An arginine on a helix of ribosome-binding factor A from Verrucomicrobiota lay at the center of the modelled site, hydrogen-bonding to both backbone and side-chain atoms of a 73-residue minibinder.

Target sequence: MSNRTVRINELIHRELNDILRRRYQTEAVAITVTEVRISTDLRDGKAFVAILGDDELIIRRMAWLRRQARDIRAELALRITLKFLPKLTYAIDETTPRSAKVLQMLDDMVKANPSLAELPTPPTAEPAPPSPTP

Starting binder: QYFNSLEFAARQIKYFLLNFNSFSDFRDAFEERYGEEDYRILKRGIYRLREIFGGEDGSIINTFFEVYMDDDQ

This is the structural model for those sequences.
């Protein structure tokens, strides 16, 4: 990871959290951006978030945050002097047990119904290929 | 049948939750790679997951539908 990419990650990380605290106080009270990772071509990035709450609240607040992505990106553009801002995707930070549990519950649905887990291996049953990424 | 797609559907919901901001962006990427017919199969599987697991207990699948699928429909 280049020195420039590291600085951009840290800058976006700080500004995202500031935007959330100052512009979205009520809606984002439980949301913290824990890490930003941008692609080497600076076109795309992922912002990892920790959400304090139960499984339902995590899903609801993540969806709310994702719906604000365009407006938050517009606010970032006013604060950061980059020629182009990366398009940011928001993802659950899996390092907390609660967030990891949300993702595991989807796997558990199929396990609880073994007859539903007996599938042919279609091309889409393998790990989904990454979306268009570098 | 849709039983054959339920594990796939659950894995695609997880993939969506990790990689996309909107379900329409996920749908567009999925259709570009696999085609519209496979998306229709996926969609039926996702709805079938709600039928099976969306009981009275306020499951995670009900919340997913409320916040992501109702906006897409």
């Amino acid at each position: 990871m280049s020195n420039r990419t590291v600085r951009i990650n840290e800058l976006i990380h700080r500004e995202l959290n500031d935007i959330l605290r100052r512009r979205y106080q009520t809606e984002a009270v439980a949301i913290t951006v824990t890490e930003v990772r941008i692609s080497t071509d600076l076109r795309d990035g992922k912002a990892f978030v920790a959400i304090l709450g139960d499984d339902e609240l995590i899903i609801r607040r993540m969806a709310w945050l994702r719906r604000q992505a365009r407006d938050i990106r517009a606010e970032l553009a006013l604060r950061i002097t980059l020629k182009f801002l990366p398009k940011l995707t928001y993802a659950i930070d899996e390092t907390t047990p609660r967030s990891a549990k949300v993702l595991q519950m989807l796997d558990d649905m199929v396990k609880a119904n073994p007859s539903l887990a007996e599938l042919p291996t279609p091309p889409t049953a393998e790990p989904a290929p990454p979306s268009p990424t570098p | 049948q849709y039983f054959n797609s339920l594990e796939f559907a659950a894995r695609q919901i997880k993939y969506f939750l990790l990689n996309f901001n909107s379900f329409s962006d996920f749908r567009d990427a999925f259709e570009e790679r696999y085609g519209e017919e496979d998306y229709r199969i996926l969609k039926r599987g996702i709805y079938r997951l709600r039928e099976i697991f969306g009981g009275e207990d306020g499951s995670i699948i009900n919340t997913f539908f409320e916040v992501y699928m109702d906006d897409d429909q």

Around this arginine, R66, the target offered a strand edge (L88 to Y90), a hydrophobic surface (I59, L103, L106, M109), charged neighbors and a proline-rich tail. All structures and effects here were computed rather than measured, each effect reflecting how a structure prediction rated the interface. Every step was compared with the parent sequence, the best design up to then.

## Step 1: I13 and L18

I13->L + L18->I, in the binder's first helix, was computed to be unfavorable. L13 still touched target L106, and I18 still touched L103, but position 18 lost its contact with target E94 and its backbone hydrogen bond to K46. Isoleucine, which branches nearer the backbone, may have fitted less well.

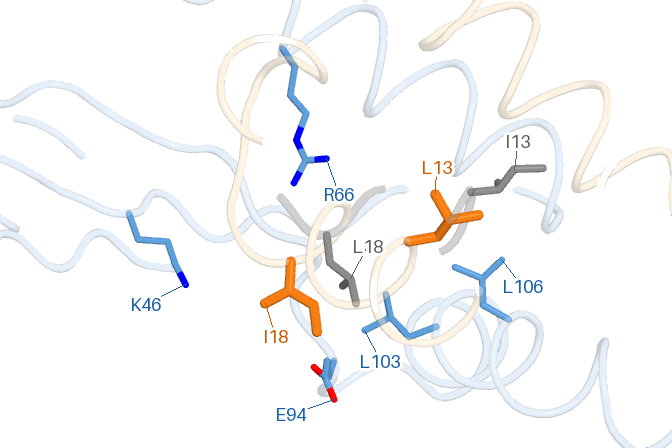
L18->I and I13->L near target K46, E94, L103 and L106, with old side chains gray, new ones orange and target residues blue. These views use one predicted model apiece and draw its polar contacts as dashes; the description keeps to bonds found in a majority of the models.

## Step 2: Y15, R33 and F53

Y15->S + R33->L + F53->W, spread over the first three helices, came out behind in the prediction. The small serine gave up the ring's contact with target P129 and P130, while L33 lost a marginal touch on P129. W53 kept target M109 but not N113, and the binder shifted.

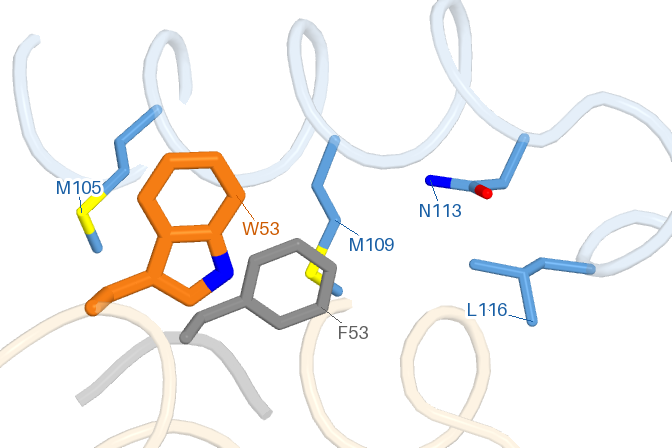
F53->W beside target M109, N113 and L116.

## Step 3: F8, K14 and F30

F8->Y + K14->Y + F30->L was predicted to bind far more weakly, and no reliable complex emerged. Of these binder residues, only K14 had held steady contacts, lying against target L103 and forming a salt bridge with D107. Losing its charge was a plausible cause.

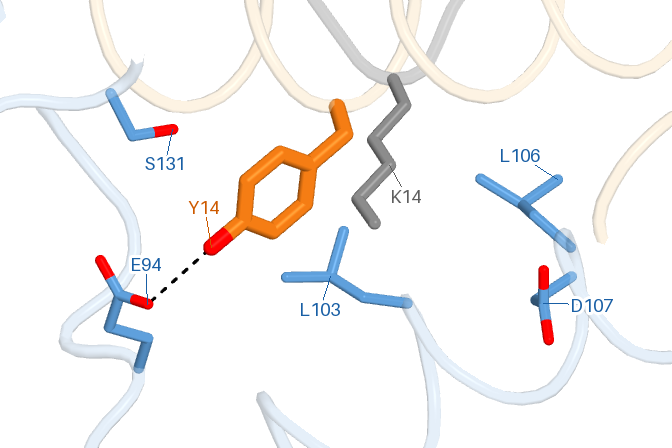
K14->Y near target L103, L106 and D107.

## Step 4: R33 and E66

R33->D + E66->W was computed to be strongly unfavorable, leaving the binder's placement uncertain. Binder R33 had only grazed target P129, whereas E66, in the fourth helix, had formed a salt bridge with target R60 that tryptophan could not replace.

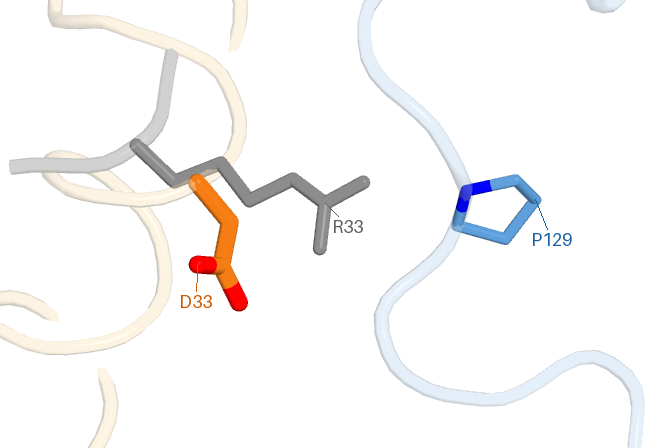
R33->D beside target P129.

## Step 5: L17 and F64

L17->E + F64->Y was predicted to diminish binding sharply, with no dependable docking. In the first helix, L17 had rested against target L103 while its backbone bonded to target R66, and a charge probably suited those partly hydrophobic surroundings poorly. Binder F64 had only brushed target I59.

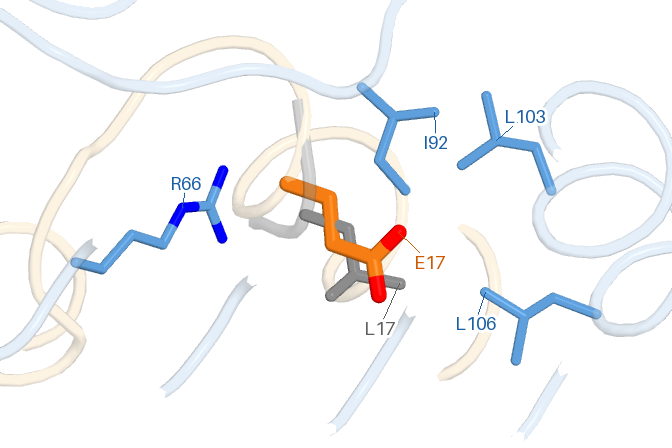
L17->E, overlaid on the earlier pose, near target R66, L103 and L106.

## Step 6: I52 and V67

I52->Y + V67->E was predicted to bind more tightly and became the parent sequence. In the third helix, the longer Y52 settled against target L116, which isoleucine had scarcely reached. In the fourth, E67 kept valine's contacts with target R60 and A63 and, in place of a backbone bond to target R67, formed salt bridges with both arginines. Either swap could have supplied the gain.

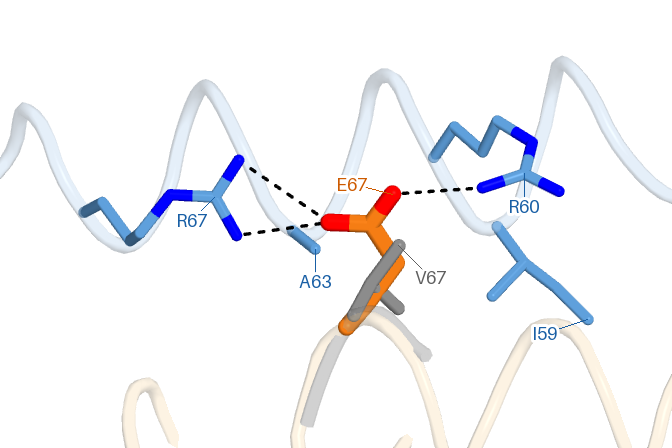
V67->E among target R60, A63 and R67.

## Step 7: N4, L18 and D38

N4->D + L18->F + D38->W came out far behind in the prediction. Binder F18 preserved leucine's contacts with target K46, E94 and L103, D4 skimmed the tail, and W38 made no lasting contact. Although binder Y2 left target P122, the contacts did not explain so large a drop.

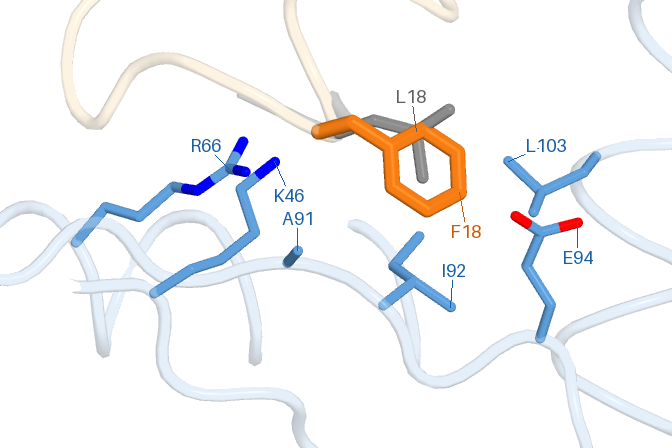
L18->F near target K46, E94 and L103.

## Step 8: L42 and F53

L42->A + F53->Y, both in the third helix, left predicted binding essentially unchanged and was not kept. Position 42 stayed off the interface. The binder shifted, and Y53 traded contacts with target N113 and L116 for a hydrogen bond to the backbone of M109, perhaps an even exchange.

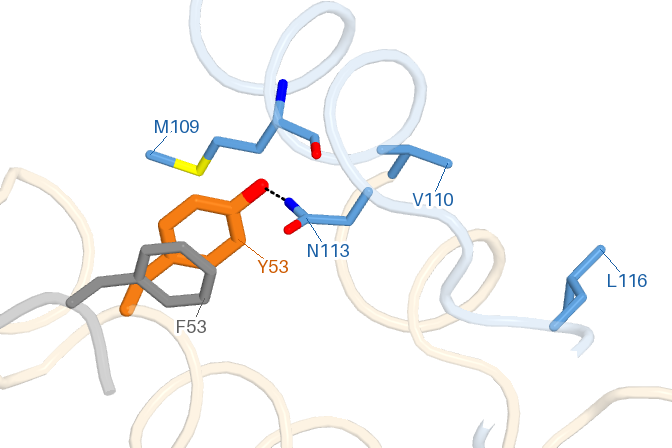
F53->Y beside target M109, N113 and L116.

## Step 9: Y2, F53 and T63

Y2->P + F53->Y + T63->A came out level in the prediction, so the parent sequence stood. Binder P2 lost target P122, while Y53 hydrogen-bonded to target M109 and N113. In the fourth helix, alanine retained threonine's contacts with target E56, I59 and R60, suggesting that the hydroxyl was dispensable.

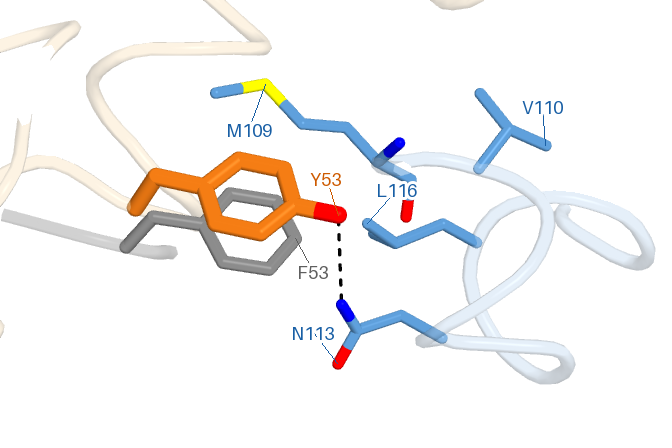
F53->Y with target M109, V110, N113 and L116.

## Step 10: K14 and N21

K14->R + N21->D was computed to be highly unfavorable, and the complex became ill-defined. Binder N21, in the loop after the first helix, had hydrogen-bonded to the backbone of target L88 and Y90. Aspartate lacks the amide's hydrogen-bond donor, a likely handicap at a strand edge. Arginine kept the charge at position 14 but altered its shape.

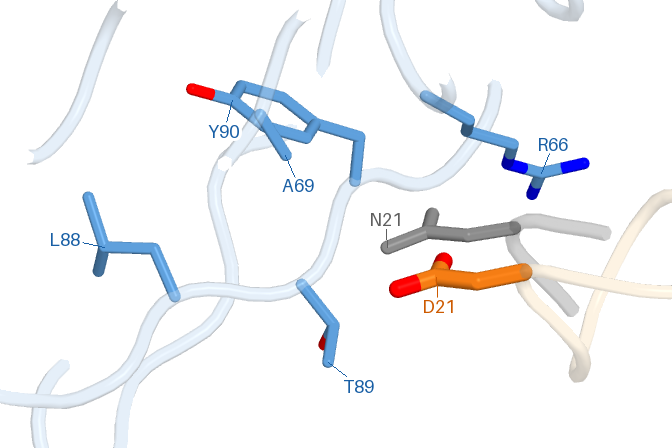
N21->D near target R66, L88, T89 and Y90.

## Step 11: K14 and N21

With K14->R + N21->L, the binder was predicted to bind much more weakly and found no convincing position. A leucine side chain could make none of asparagine's hydrogen bonds to the target strand. Because this step and the previous one shared K14->R, neither isolated position 21.

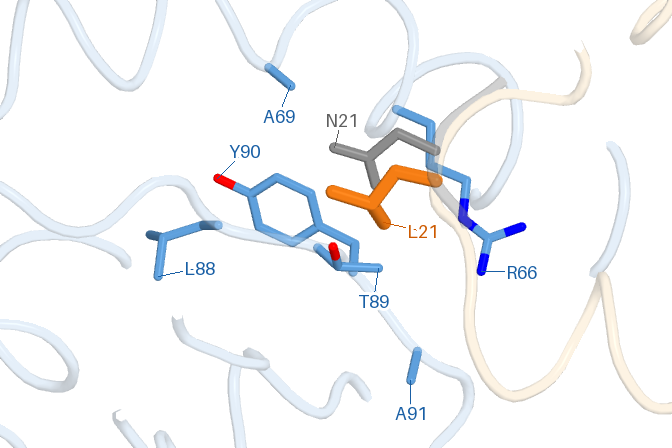
N21->L, overlaid on the earlier pose, near target R66, L88 and Y90.

## Step 12: S5, G58 and I60

S5->V + G58->Y + I60->M was predicted to diminish binding. V5 still touched target L119, and binder M60 matched isoleucine's contacts with target D55, I59, M105 and L106. Y58 reached target M109 but lost the backbone bond to E56, possibly because this binder loop needed glycine's flexibility. Binder F53 also left target L116.

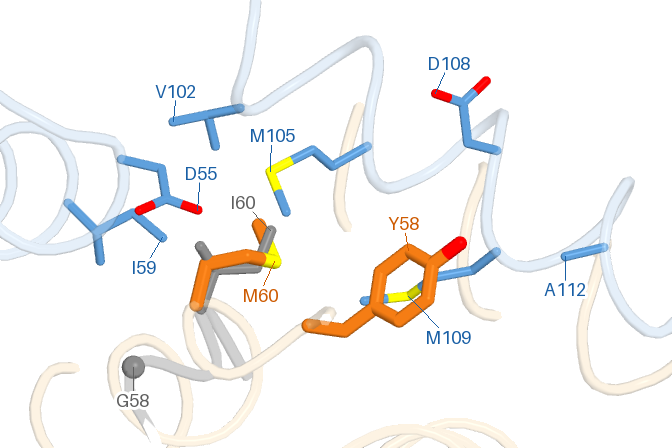
I60->M and G58->Y near target D55, I59, M105 and M109.

## Step 13: E7, F20 and D38

The prediction put E7->L + F20->L + D38->E far behind, without a trustworthy arrangement. Binder E7 had hardly met target V110, and D38 had no stable partner. F20 had bonded to target R66 through its backbone, which leucine could also do, so the contacts left the loss unexplained.

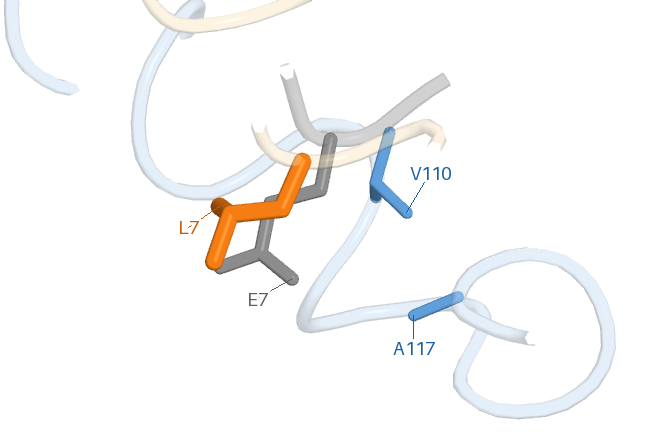
E7->L, overlaid on the earlier pose, near target V110 and A117.

## Step 14: K14 and E67

K14->W + E67->Y was computed to be very unfavorable and yielded no credible complex. Both swaps put an uncharged ring where the binder had made salt bridges, K14 with target D107 and E67 with target R60 and R67. Either loss might have sufficed.

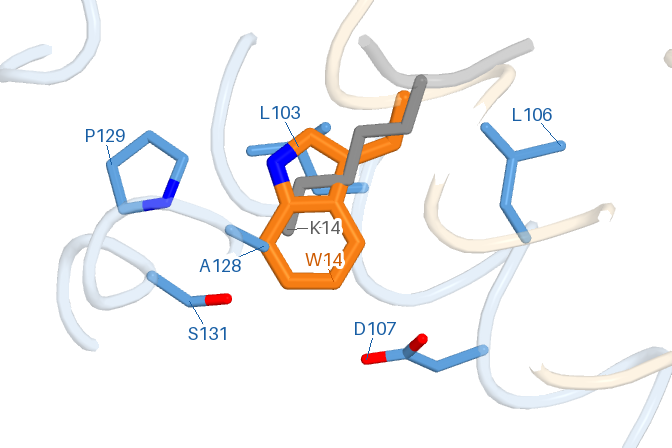
K14->W near target L103, L106 and D107.

## Step 15: L17 and F53

L17->K + F53->Y was predicted to bind far more weakly, its docking unresolved. Since Y53 had been tolerated in steps 8 and 9, suspicion fell on binder position 17, where lysine would bring a positive charge close to target R66 and to hydrophobic surface.

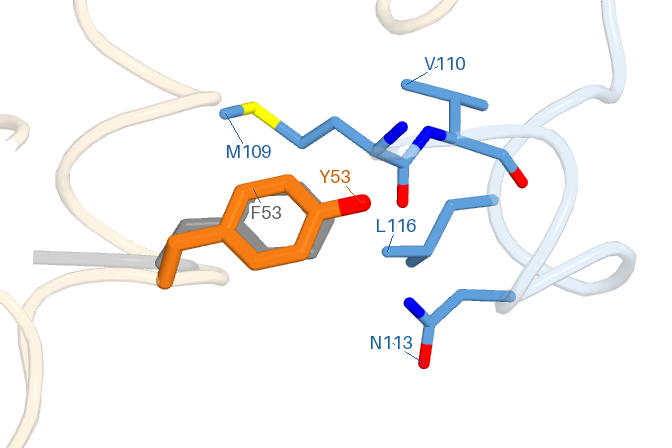
F53->Y, overlaid on the earlier pose, near target M109, N113 and L116.

## Step 16: L6, N21 and T63

L6->P + N21->L + T63->R came out well behind, with no secure placement predicted. Proline could have disturbed the first helix where L6 met target V110 and L116. Binder L21 again lacked the amide for the strand, and R63 put a bulky positive group beside target R60.

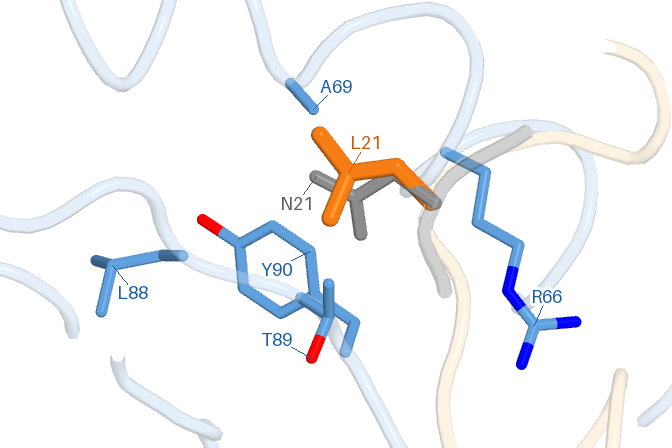
N21->L beside target R66, L88, T89 and Y90.

## Step 17: K14 and L18

K14->A + L18->F was predicted to diminish binding greatly, and the model could not place the binder reliably. Alanine had neither the charge for target D107 nor lysine's reach to L103. F18 had also featured in the large drop of step 7, so both swaps remained suspect.

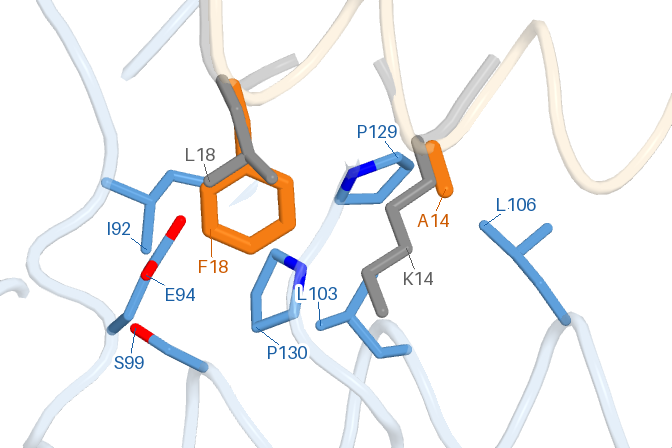
L18->F and K14->A near target E94, L103 and L106.

## Step 18: N4, R11 and T63

N4->G + R11->K + T63->A was predicted to boost binding and was carried forward. In the first helix, K11 formed a salt bridge with target E126, where the parent's arginine had no steady partner. G4 stayed free, and binder A63 kept target I59 and R60 but lost E56. Binder F3 also reached target P127, and L17 reached I59. The new charge pair was a plausible contributor, though never tested alone.

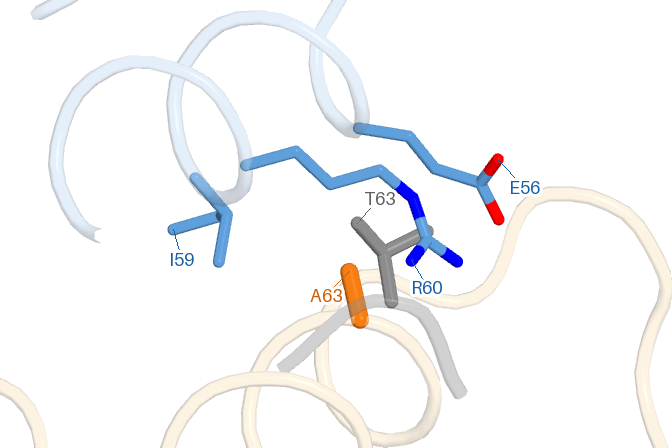
T63->A beside target E56, I59 and R60.

## Step 19: L17 and Y34

L17->I + Y34->I was computed to be markedly unfavorable, giving no well-defined complex, and was dropped. Binder L17 had touched target I59, and its shape may have mattered as well as its hydrophobicity. In the second helix, however, isoleucine also removed the hydroxyl of Y34, which had hydrogen-bonded to the backbone of target A128.

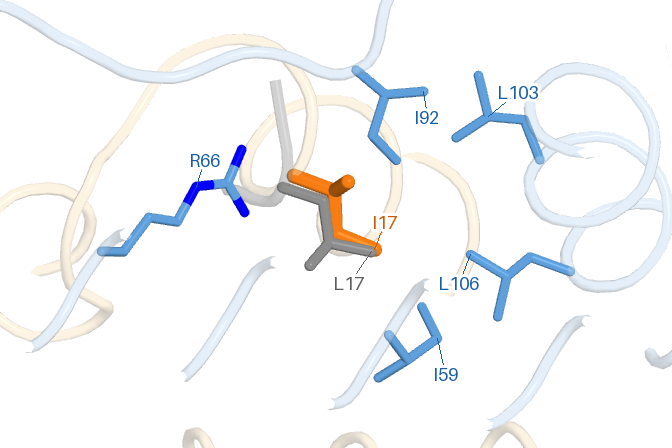
L17->I near target I59, R66, L103 and L106.

## The design and its site

The best design came from step 18. It carried N4->G + R11->K + I52->Y + T63->A + V67->E and came out far ahead of the start, with a confidently predicted interface.

Final binder: QYFGSLEFAAKQIKYFLLNFNSFSDFRDAFEERYGEEDYRILKRGIYRLREYFGGEDGSIINAFFEEYMDDDQ

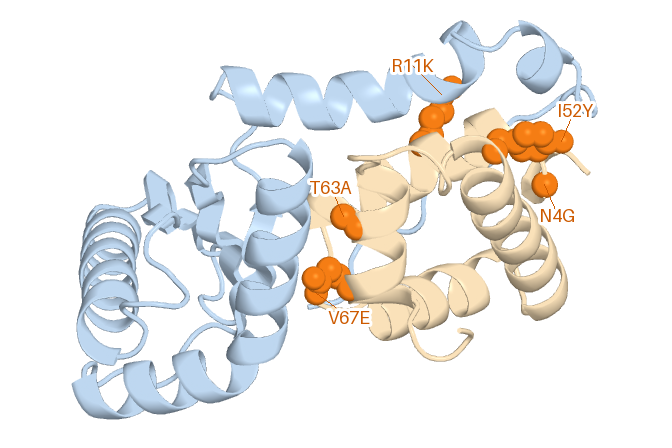
The final complex, with the target pale blue, the binder pale orange and side chains differing from the start as orange spheres.

Although no swap was tested alone, the predictions favored a core of binder L17 and L18 against target I59 and L103, an N21 amide at the strand edge, and Y68 beside target R66. They favored complementary charges: lysines at binder positions 14 and 11 for target D107 and E126, and glutamates at binder 66 and 67 for target R60 and, from position 67, R67. Aromatic rings suited binder positions 52 and 53, near target L116 and M109, and position 15, against the tail's prolines. A small side chain sufficed at binder 63, and glycine was preferred at 58.

The changes to avoid, on these predictions, were charge or altered shape at binder 17 and 18, replacement of K14 or N21, and aromatic rings in place of the glutamates facing the target's arginines.